# Minibinder design against ribosomal protein uL22

The target was the bacterial large ribosomal subunit protein uL22.

Target sequence: MEAKAVAKHVRISARKARLVANEVRGYGYQEAMDILKFTNKKASDMIIDLLNSAVSNAIQVNENVNPQDLFISKIYVDDGPIMKRYRPRARGRASRIRKRLSHITLVLSDKAKETEGK

Starting minibinder: PSMEEKVELLMRLIRRLGAAANKDEAEVRRIIEQLRELIGQMPLAQGQRISLRKRLTRFAEGDADERAKIIALLTPTAQRIKEQDEERRRRAQ

Predicted structure:
């Protein structure tokens, strides 16, 4: 089975989000949670929320699923839209700050091939 | 060996791995081999087994900073395995 969660318009650059996403890809649910809690970055908190949503979705689909058997089979980050911001200046001029948003997708699975033959 | 003995060995090997890291690479290699064998003998949940194996591979390939992070992450995983074993024994009573 697979369970998916998506966070759209997350206020972090795709590059920063991918650094954290790459650290958790392929880990079991609880072990990935440990990584995220130790990382203590903005993207870590966002991915924690996403991971919890994906687990909740898995349980909704199949209440008999054991979360300890779930692992992150996919996690990827797409570029989102640019959000403009204005920053007042002492001389009465405003300056613009551009901030790109991101979309983060996470998939949990209970089908693993890495333990075959052992 | 009982599951309790395997959990104790797991915890000892993790401590020895941390102590040997970046100091005695032959000992590091021996400990990693012992850990892989032990993990294969334990009735672990799929996510735990995958994660432990992935962490051992990253430890072997990692620098000192990566190794320190992995040791810190192995500790809560080992503690959860211990607690799961203790709970199973309580329910069997």
């Amino acid at each position: 089975m697979e369970a998916k969660a998506v966070a759209k318009h997350v206020r972090i650059s795709a590059r920063k989000a991918r650094l954290v996403a790459n650290e958790v890809r392929g880990y079991g649910y609880q072990e990935a949670m440990d990584i995220l809690k130790f990382t203590n970055k903005k993207a870590s908190d966002m991915i924690i929320d996403l991971l919890n949503s994906a687990v909740s979705n898995a349980i909704q689909v199949n209440e008999n699923v054991n979360p300890q058997d779930l692992f992150i089979s996919k996690i990827y980050v797409d570029d989102g839209p640019i959000m403009k911001r204005y920053r007042p200046r002492a001389r009465g001029r405003a300056s613009r700050i551009r901030k790109r948003l991101s979309h983060i997708t996470l998939v949990l699975s209970d089908k693993a091939k890495e333990t075959e033959g052992k | 060996p009982s599951m309790e003995e395997k959990v104790e060995l797991l915890m000892r090997l993790i401590r020895r791995l941390g102590a040997a890291a970046n100091k005695d690479e032959a000992e590091v290699r021996r400990i990693i081999e012992q850990l892989r064998e032990l993990i294969g003998q334990m009735p672990l949940a799929q996510g735990q087994r995958i994660s432990l194996r992935k962490r051992l591979t990253r430890f072997a390939e990692g620098d000192a900073d990566e190794r320190a992070k992995i040791i810190a992450l192995l500790t809560p995983t080992a503690q959860r395995i211990k607690e799961q074993d203790e709970e199973r024994r309580r329910r069997a009573q």

All structures and binding effects here are computed predictions, not measurements, and they may be mistaken.

## The surface around target Tyr27

Step 1 was R55G. Arg55, in the binder's third helix, had rested against the target's Tyr27 and Glu31 and hydrogen-bonded to the Glu31 backbone. The substitution was predicted to be beneficial and became the working design. Gly55 only grazed Tyr27, but binder Ser51 gained a hydrogen bond to Glu31, and binder Leu73 shifted from the target's Asp34 and Phe38 to Tyr27 and Glu31. Removing the long arginine may have let its neighbours settle more comfortably.

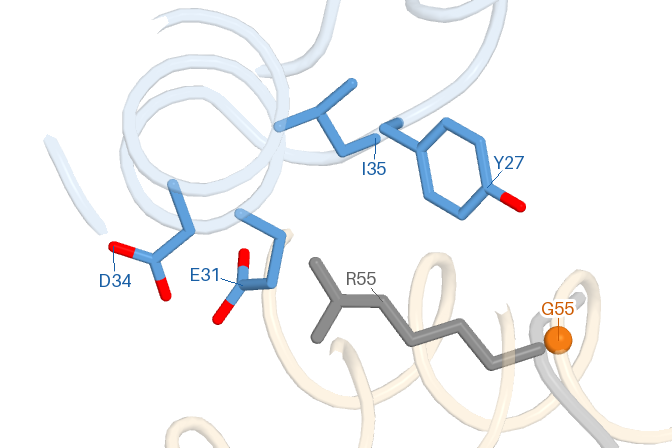
R55G beside Tyr27, Glu31, Asp34 and Ile35, with the old side chain in gray, the new one in orange and target residues in blue. Dashes in these pictures mark polar contacts in a single prediction; the text goes by what most predictions agree on, which may be fewer bonds.

Step 2, K69M/L74M, changed two residues of the binder's fourth helix that had no consistent contact with the target. The pair was predicted to be beneficial and was carried forward. Met69 brushed the target's Glu23, while Met74 made no lasting contact. Binder Ser51 now lay against Tyr27, but Lys54 lost the target's Gly26, and Leu73 lost Tyr27 and Glu31. These contacts did not explain the gain.

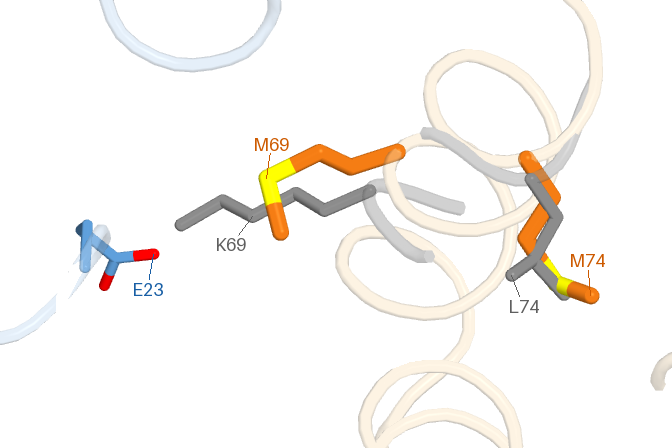
K69M/L74M, shown with target Glu23.

Step 3, R58A, shortened a binder arginine that had formed a salt bridge with the target's Glu23 and a hydrogen bond with Tyr27. The predicted effect was strongly deleterious, and the substitution was dropped. The binder could no longer be placed reliably on the target. Alanine has neither the reach nor the charge for those bonds, which suggested that Arg58 anchored this end of the third helix.

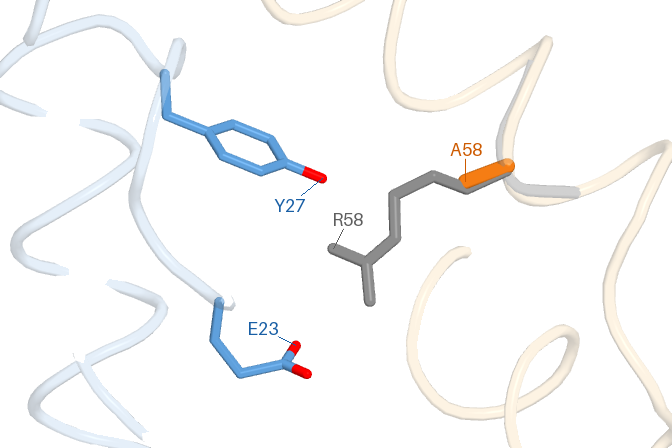
R58A overlaid on the working design's pose, with target Glu23 and Tyr27.

Step 4 combined G55F/A72Y. Binder Gly55 had been in marginal contact with the target's Tyr27, and Ala72 had no regular partner. This combination was predicted to be beneficial and became the working design. Phe55 nestled against Tyr27, Glu31 and Ile35, and Tyr72 met the target's Phe38. Binder Lys54 also regained Gly26, and Pro76 reached Asp34. Both rings probably covered exposed nonpolar surface, although their contributions could not be separated.

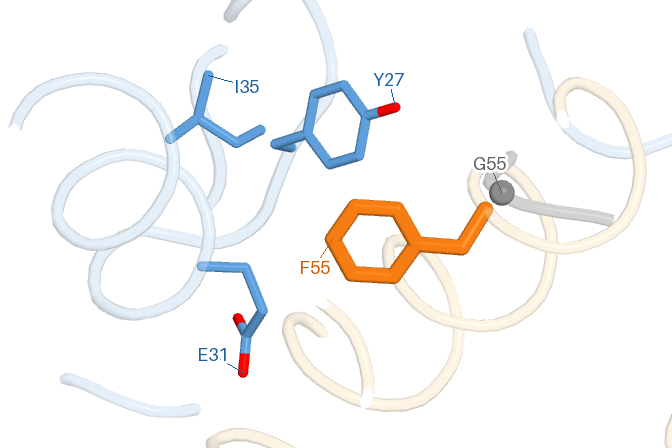
G55F with target Tyr27, Glu31 and Ile35.

In step 5, R58Q/T77D, the binder gave up the arginine bonded to the target's Glu23 and Tyr27, along with a threonine lying against Glu31. The result was predicted to be strongly deleterious, and neither substitution was kept. No trustworthy bound arrangement emerged. Glutamine cannot form a salt bridge, and aspartate would bring a negative charge close to Glu31, so either could have been responsible.

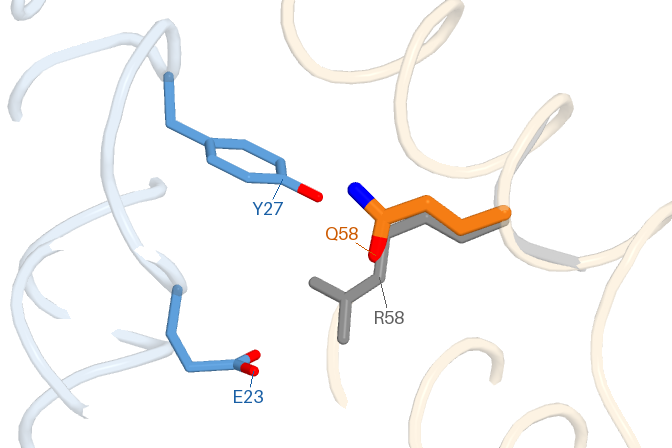
R58Q overlaid on the working design's pose, with target Glu23 and Tyr27.

## Target Gln68 and Asp69, and the nonpolar patch

Step 6 was G47Y/Q84K. Binder Gly47 had made a backbone-to-backbone hydrogen bond with the target's Gln68, and binder Gln84 had hydrogen-bonded to the same residue. Together the substitutions were predicted to be strongly deleterious, so they were discarded. Tyr47 still bonded to the Gln68 backbone and leaned on the target's Asp69 and Phe71, but Lys84 had no stable partner. Binder Ala45 lost Gln68, and Gln46 lost its backbone-mediated bonds with Asp69 while picking up the target's Ala112. The large ring may have pried apart a close backbone fit, though the change at 84 could also have contributed.

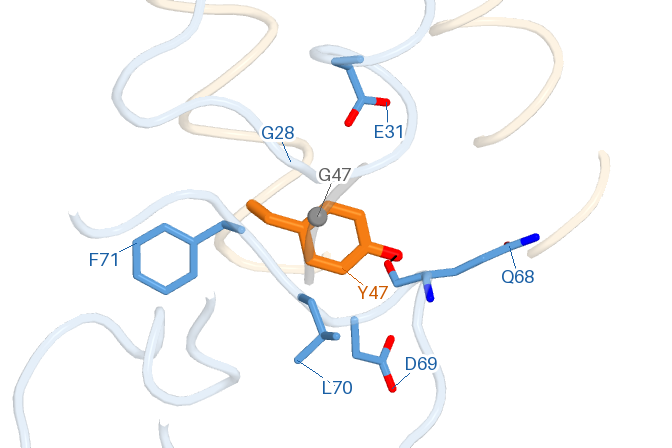
G47Y with target Gln68, Asp69, Leu70 and Phe71 among the residues drawn.

Step 7, F55W/M69R, replaced the binder phenylalanine that covered the target's Tyr27, Glu31 and Ile35, and the methionine that by then lay against Phe38. The prediction was neutral, and the working design was retained. Trp55 kept the same packing and added a hydrogen bond to Tyr27, whereas Arg69 scarcely reached Phe38. Binder Gln46 lost the target's Phe71, Ser51 lost its bond to Glu31, and Leu73 lost Asp34. There seemed to be room for a larger ring, but gains and losses may have cancelled.

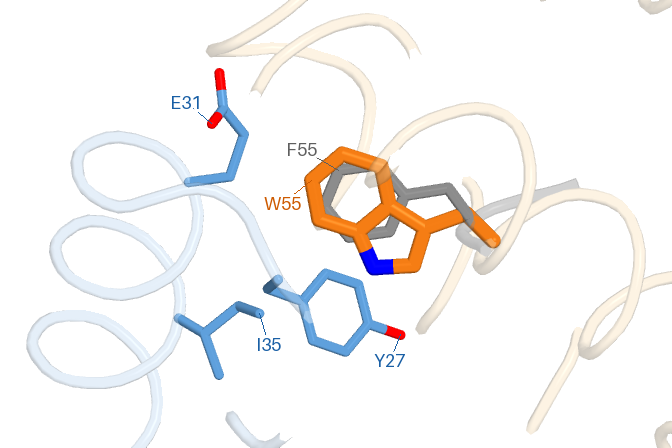
F55W with target Tyr27, Glu31 and Ile35.

Step 8 was Q46M. Binder Gln46 had bonded through its backbone to the target's Asp69, hydrogen-bonded to the backbones of Asp69 and Asp110, and rested on Asp69 and Phe71. The substitution was predicted to be neutral and was not adopted. Met46 preserved its own backbone bond and the packing but lost the other hydrogen bonds, implying that shape and backbone position mattered more here than the amide.

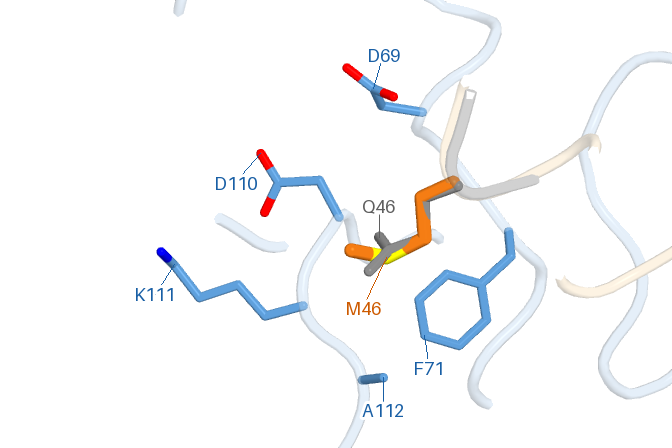
Q46M with target Asp69, Phe71, Asp110, Lys111 and Ala112.

## Around target Glu31 and Asp34

Step 9 introduced S51H/F55L. Binder Ser51 had sat against the target's Glu31, hydrogen-bonding to it and to the Gly28 backbone, while Phe55 covered Tyr27, Glu31 and Ile35. Predicted to be strongly deleterious, the pair was set aside. The binder's position became uncertain. Since even glycine had been tolerated at 55, crowding by histidine in the serine's small pocket was a plausible cause, though it was not tested alone.

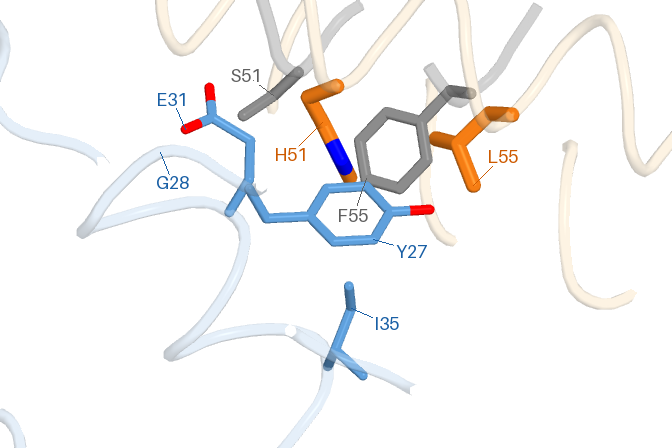
S51H/F55L with target Tyr27, Gly28, Glu31 and Ile35.

Step 10, L73Y/T77H, enlarged binder Leu73, which had touched the target's Asp34, Ile35 and Phe38, and Thr77, which had touched Glu31. This was predicted to be strongly deleterious and was not kept. Tyr73 retained Ile35 and Phe38, and His77 gained a hydrogen bond to Glu31. However, position 73 and binder Pro76 both lost Asp34, Arg80 lost its salt bridge to Glu31, and Gln84 lost its bond to the target's Gln68. The added bulk probably displaced the fourth helix, costing more than the new bond supplied.

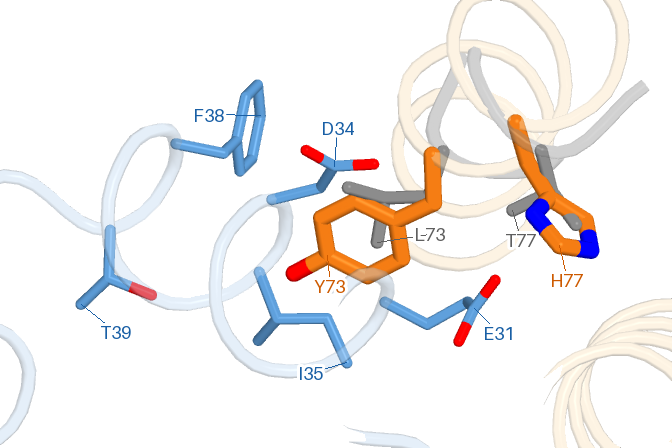
L73Y/T77H with target Glu31, Asp34, Ile35, Phe38 and Thr39.

Step 11, Q48N, shortened a binder glutamine that had only skimmed the target's Glu31 and Gln68. Its predicted effect was neutral, leaving the working design unchanged. Asn48 hydrogen-bonded to the target's Gln30 and Glu31, binder Thr77 bonded to Glu31, and Gln84 packed against Gln68. The extra bonds may have done little more than replace bonds to water.

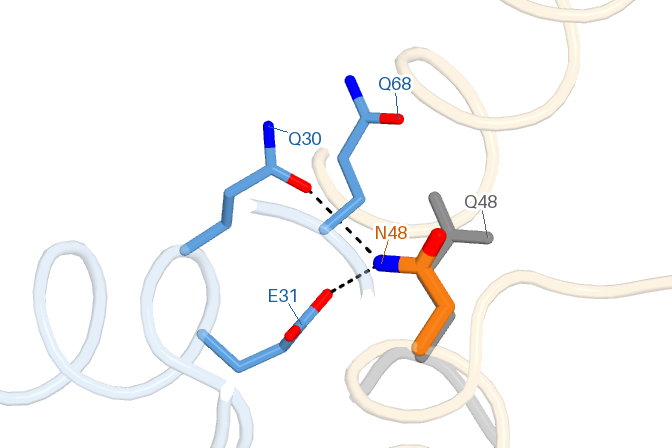
Q48N with target Gln30, Glu31 and Gln68.

Step 12 was R58F/R80L. Binder Arg58 had engaged the target's Glu23 and Tyr27, while Arg80 had lain along Gln30 and formed salt bridges with Glu31 and Asp34. The double substitution was predicted to be strongly deleterious and was rejected. It yielded no dependable complex. Nonpolar side chains presumably left these acidic residues without partners, although losing Arg58 alone had been enough for a similar result.

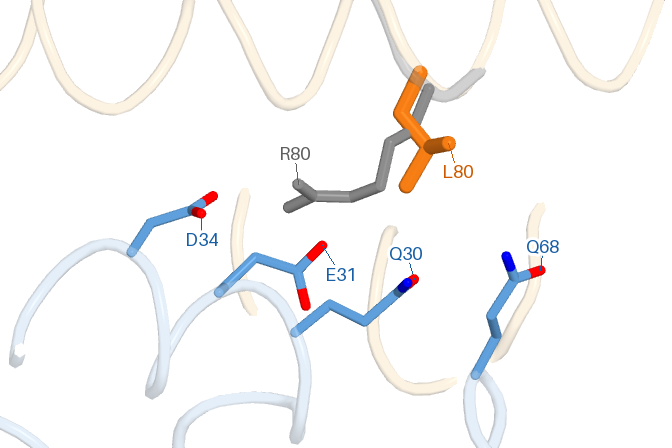
R80L overlaid on the working design's pose, with target Gln30, Glu31, Asp34 and Gln68.

In step 13, S51T/K54Y altered the binder serine bonded to the target's Gly28 and Glu31, and the lysine lying across Gly26 and Tyr27. The prediction was strongly deleterious, so the working design stood. Again the binding mode was unresolved. Threonine keeps a hydroxyl, but its extra methyl may not have fitted, and a rigid tyrosine may have been a poor substitute for a flexible, charged lysine.

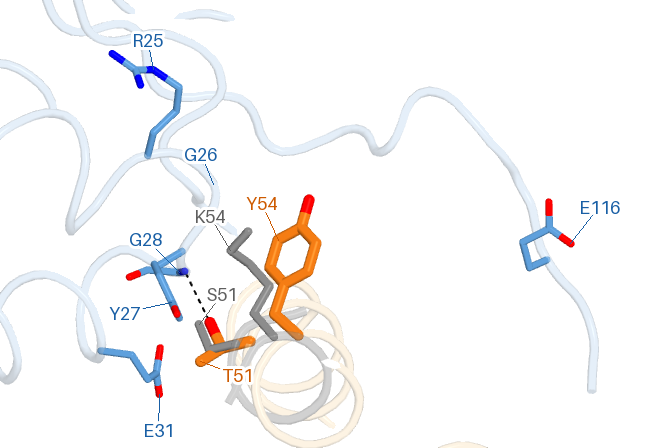
S51T/K54Y with target Arg25, Gly26, Tyr27, Gly28, Glu31 and Glu116.

Step 14, Y72K/R80H, replaced the binder tyrosine on the target's Phe38 and the arginine that spanned Gln30, Glu31 and Asp34. These substitutions were predicted to be deleterious and were dropped. Lys72 hardly met Phe38, and His80 kept Gln30 but offered only a hydrogen bond to Asp34 in place of the salt bridges. Binder Phe55 also lost Glu31, and Leu73 lost Asp34. Weaker aromatic packing and lost charge pairing were both plausible causes.

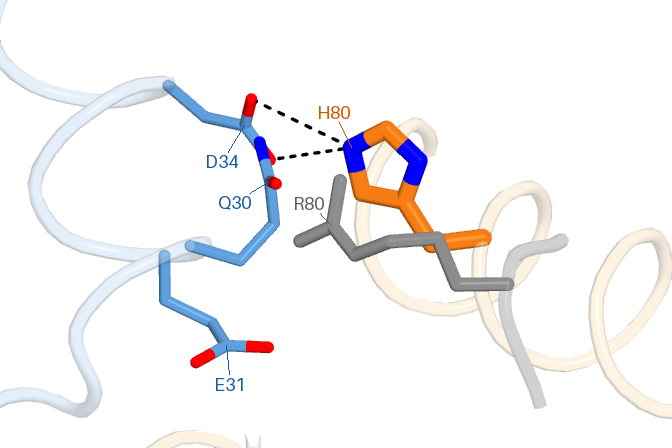
R80H with target Gln30, Glu31 and Asp34.

Step 15, R80F, changed only the binder arginine that rested on the target's Gln30 and paired with Glu31 and Asp34. It was predicted to be deleterious and was not carried forward. Phe80 lay against the target's Gln68 instead, while binder Pro76 lost Asp34 and Gln84 lost its bond to Gln68. This single substitution supported the inference that the acidic pair favored a long, positively charged partner.

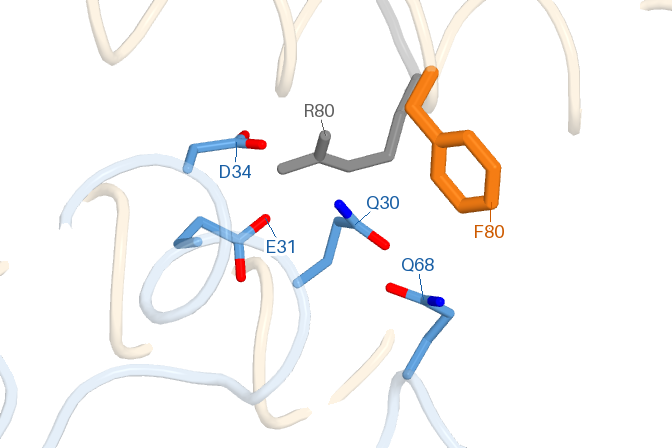
R80F with target Gln30, Glu31, Asp34 and Gln68.

## The binder's outer surface and the target's Gly26 loop

Step 16, N22G/R29E, involved a binder loop residue and one in the second helix, neither in regular contact with the target. The pair was predicted to be neutral and was not adopted. The new residues also stayed out of the interface, which probably explained why even a charge reversal made little difference.

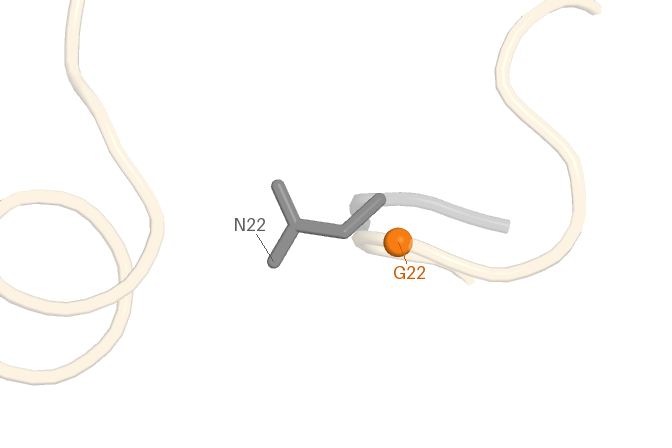
N22G, with no target residue near enough to be drawn.

Step 17 was K54H, at the binder lysine that stretched across the target's Gly26 and Tyr27. This substitution was predicted to be strongly deleterious and was discarded. No convincing placement of the binder remained. Lysine had shown no salt bridge here, so its long, flexible chain may have been what suited the loop, though its charge could also have helped on this acidic face.

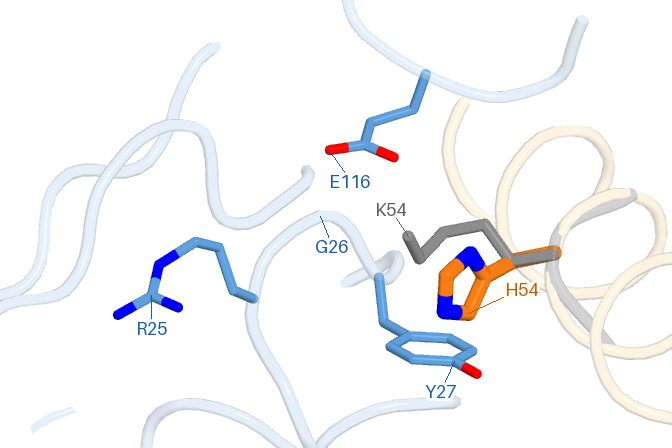
K54H overlaid on the working design's pose, with target Arg25, Gly26, Tyr27 and Glu116.

## The resulting design and the target's preferences

The best design was the one from step 4, differing from the start by R55F/K69M/A72Y/L74M. It was predicted to be far better than the starting binder, with a confidently modelled interface.

Final sequence: PSMEEKVELLMRLIRRLGAAANKDEAEVRRIIEQLRELIGQMPLAQGQRISLRKFLTRFAEGDADERAMIIYLMTPTAQRIKEQDEERRRRAQ

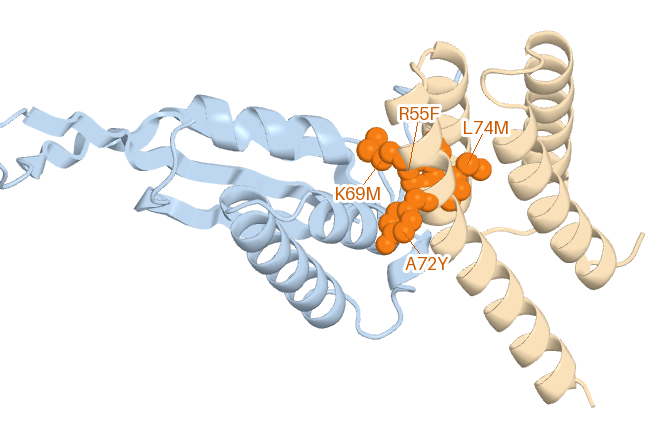
The whole final complex, with the target in pale blue, the binder in pale orange and side chains that differ from the start as orange spheres.

The predictions favored a binder whose third and fourth helices combined charged anchors with nonpolar packing. The clearest preferences, each supported by a single substitution, were for binder Arg58 at the target's Glu23 and Tyr27, Lys54 across Gly26 and Tyr27, and Arg80 at Glu31 and Asp34. On the patch formed by the target's Tyr27, Ile35 and Phe38, they favored aromatic residues at binder positions 55 and 72 alongside Met69 and Leu73, though that evidence came from paired substitutions.

Paired substitutions also pointed toward keeping binder Gly47 and Ser51 small where they approached the target's backbone, and avoiding extra bulk at 73 and 77. Binder positions 46 and 48, and the remote 22 and 29, tolerated the changes tried. Overall, the predictions favored preserving the long basic side chains and the close fit of the helices over adding hydrogen bonds.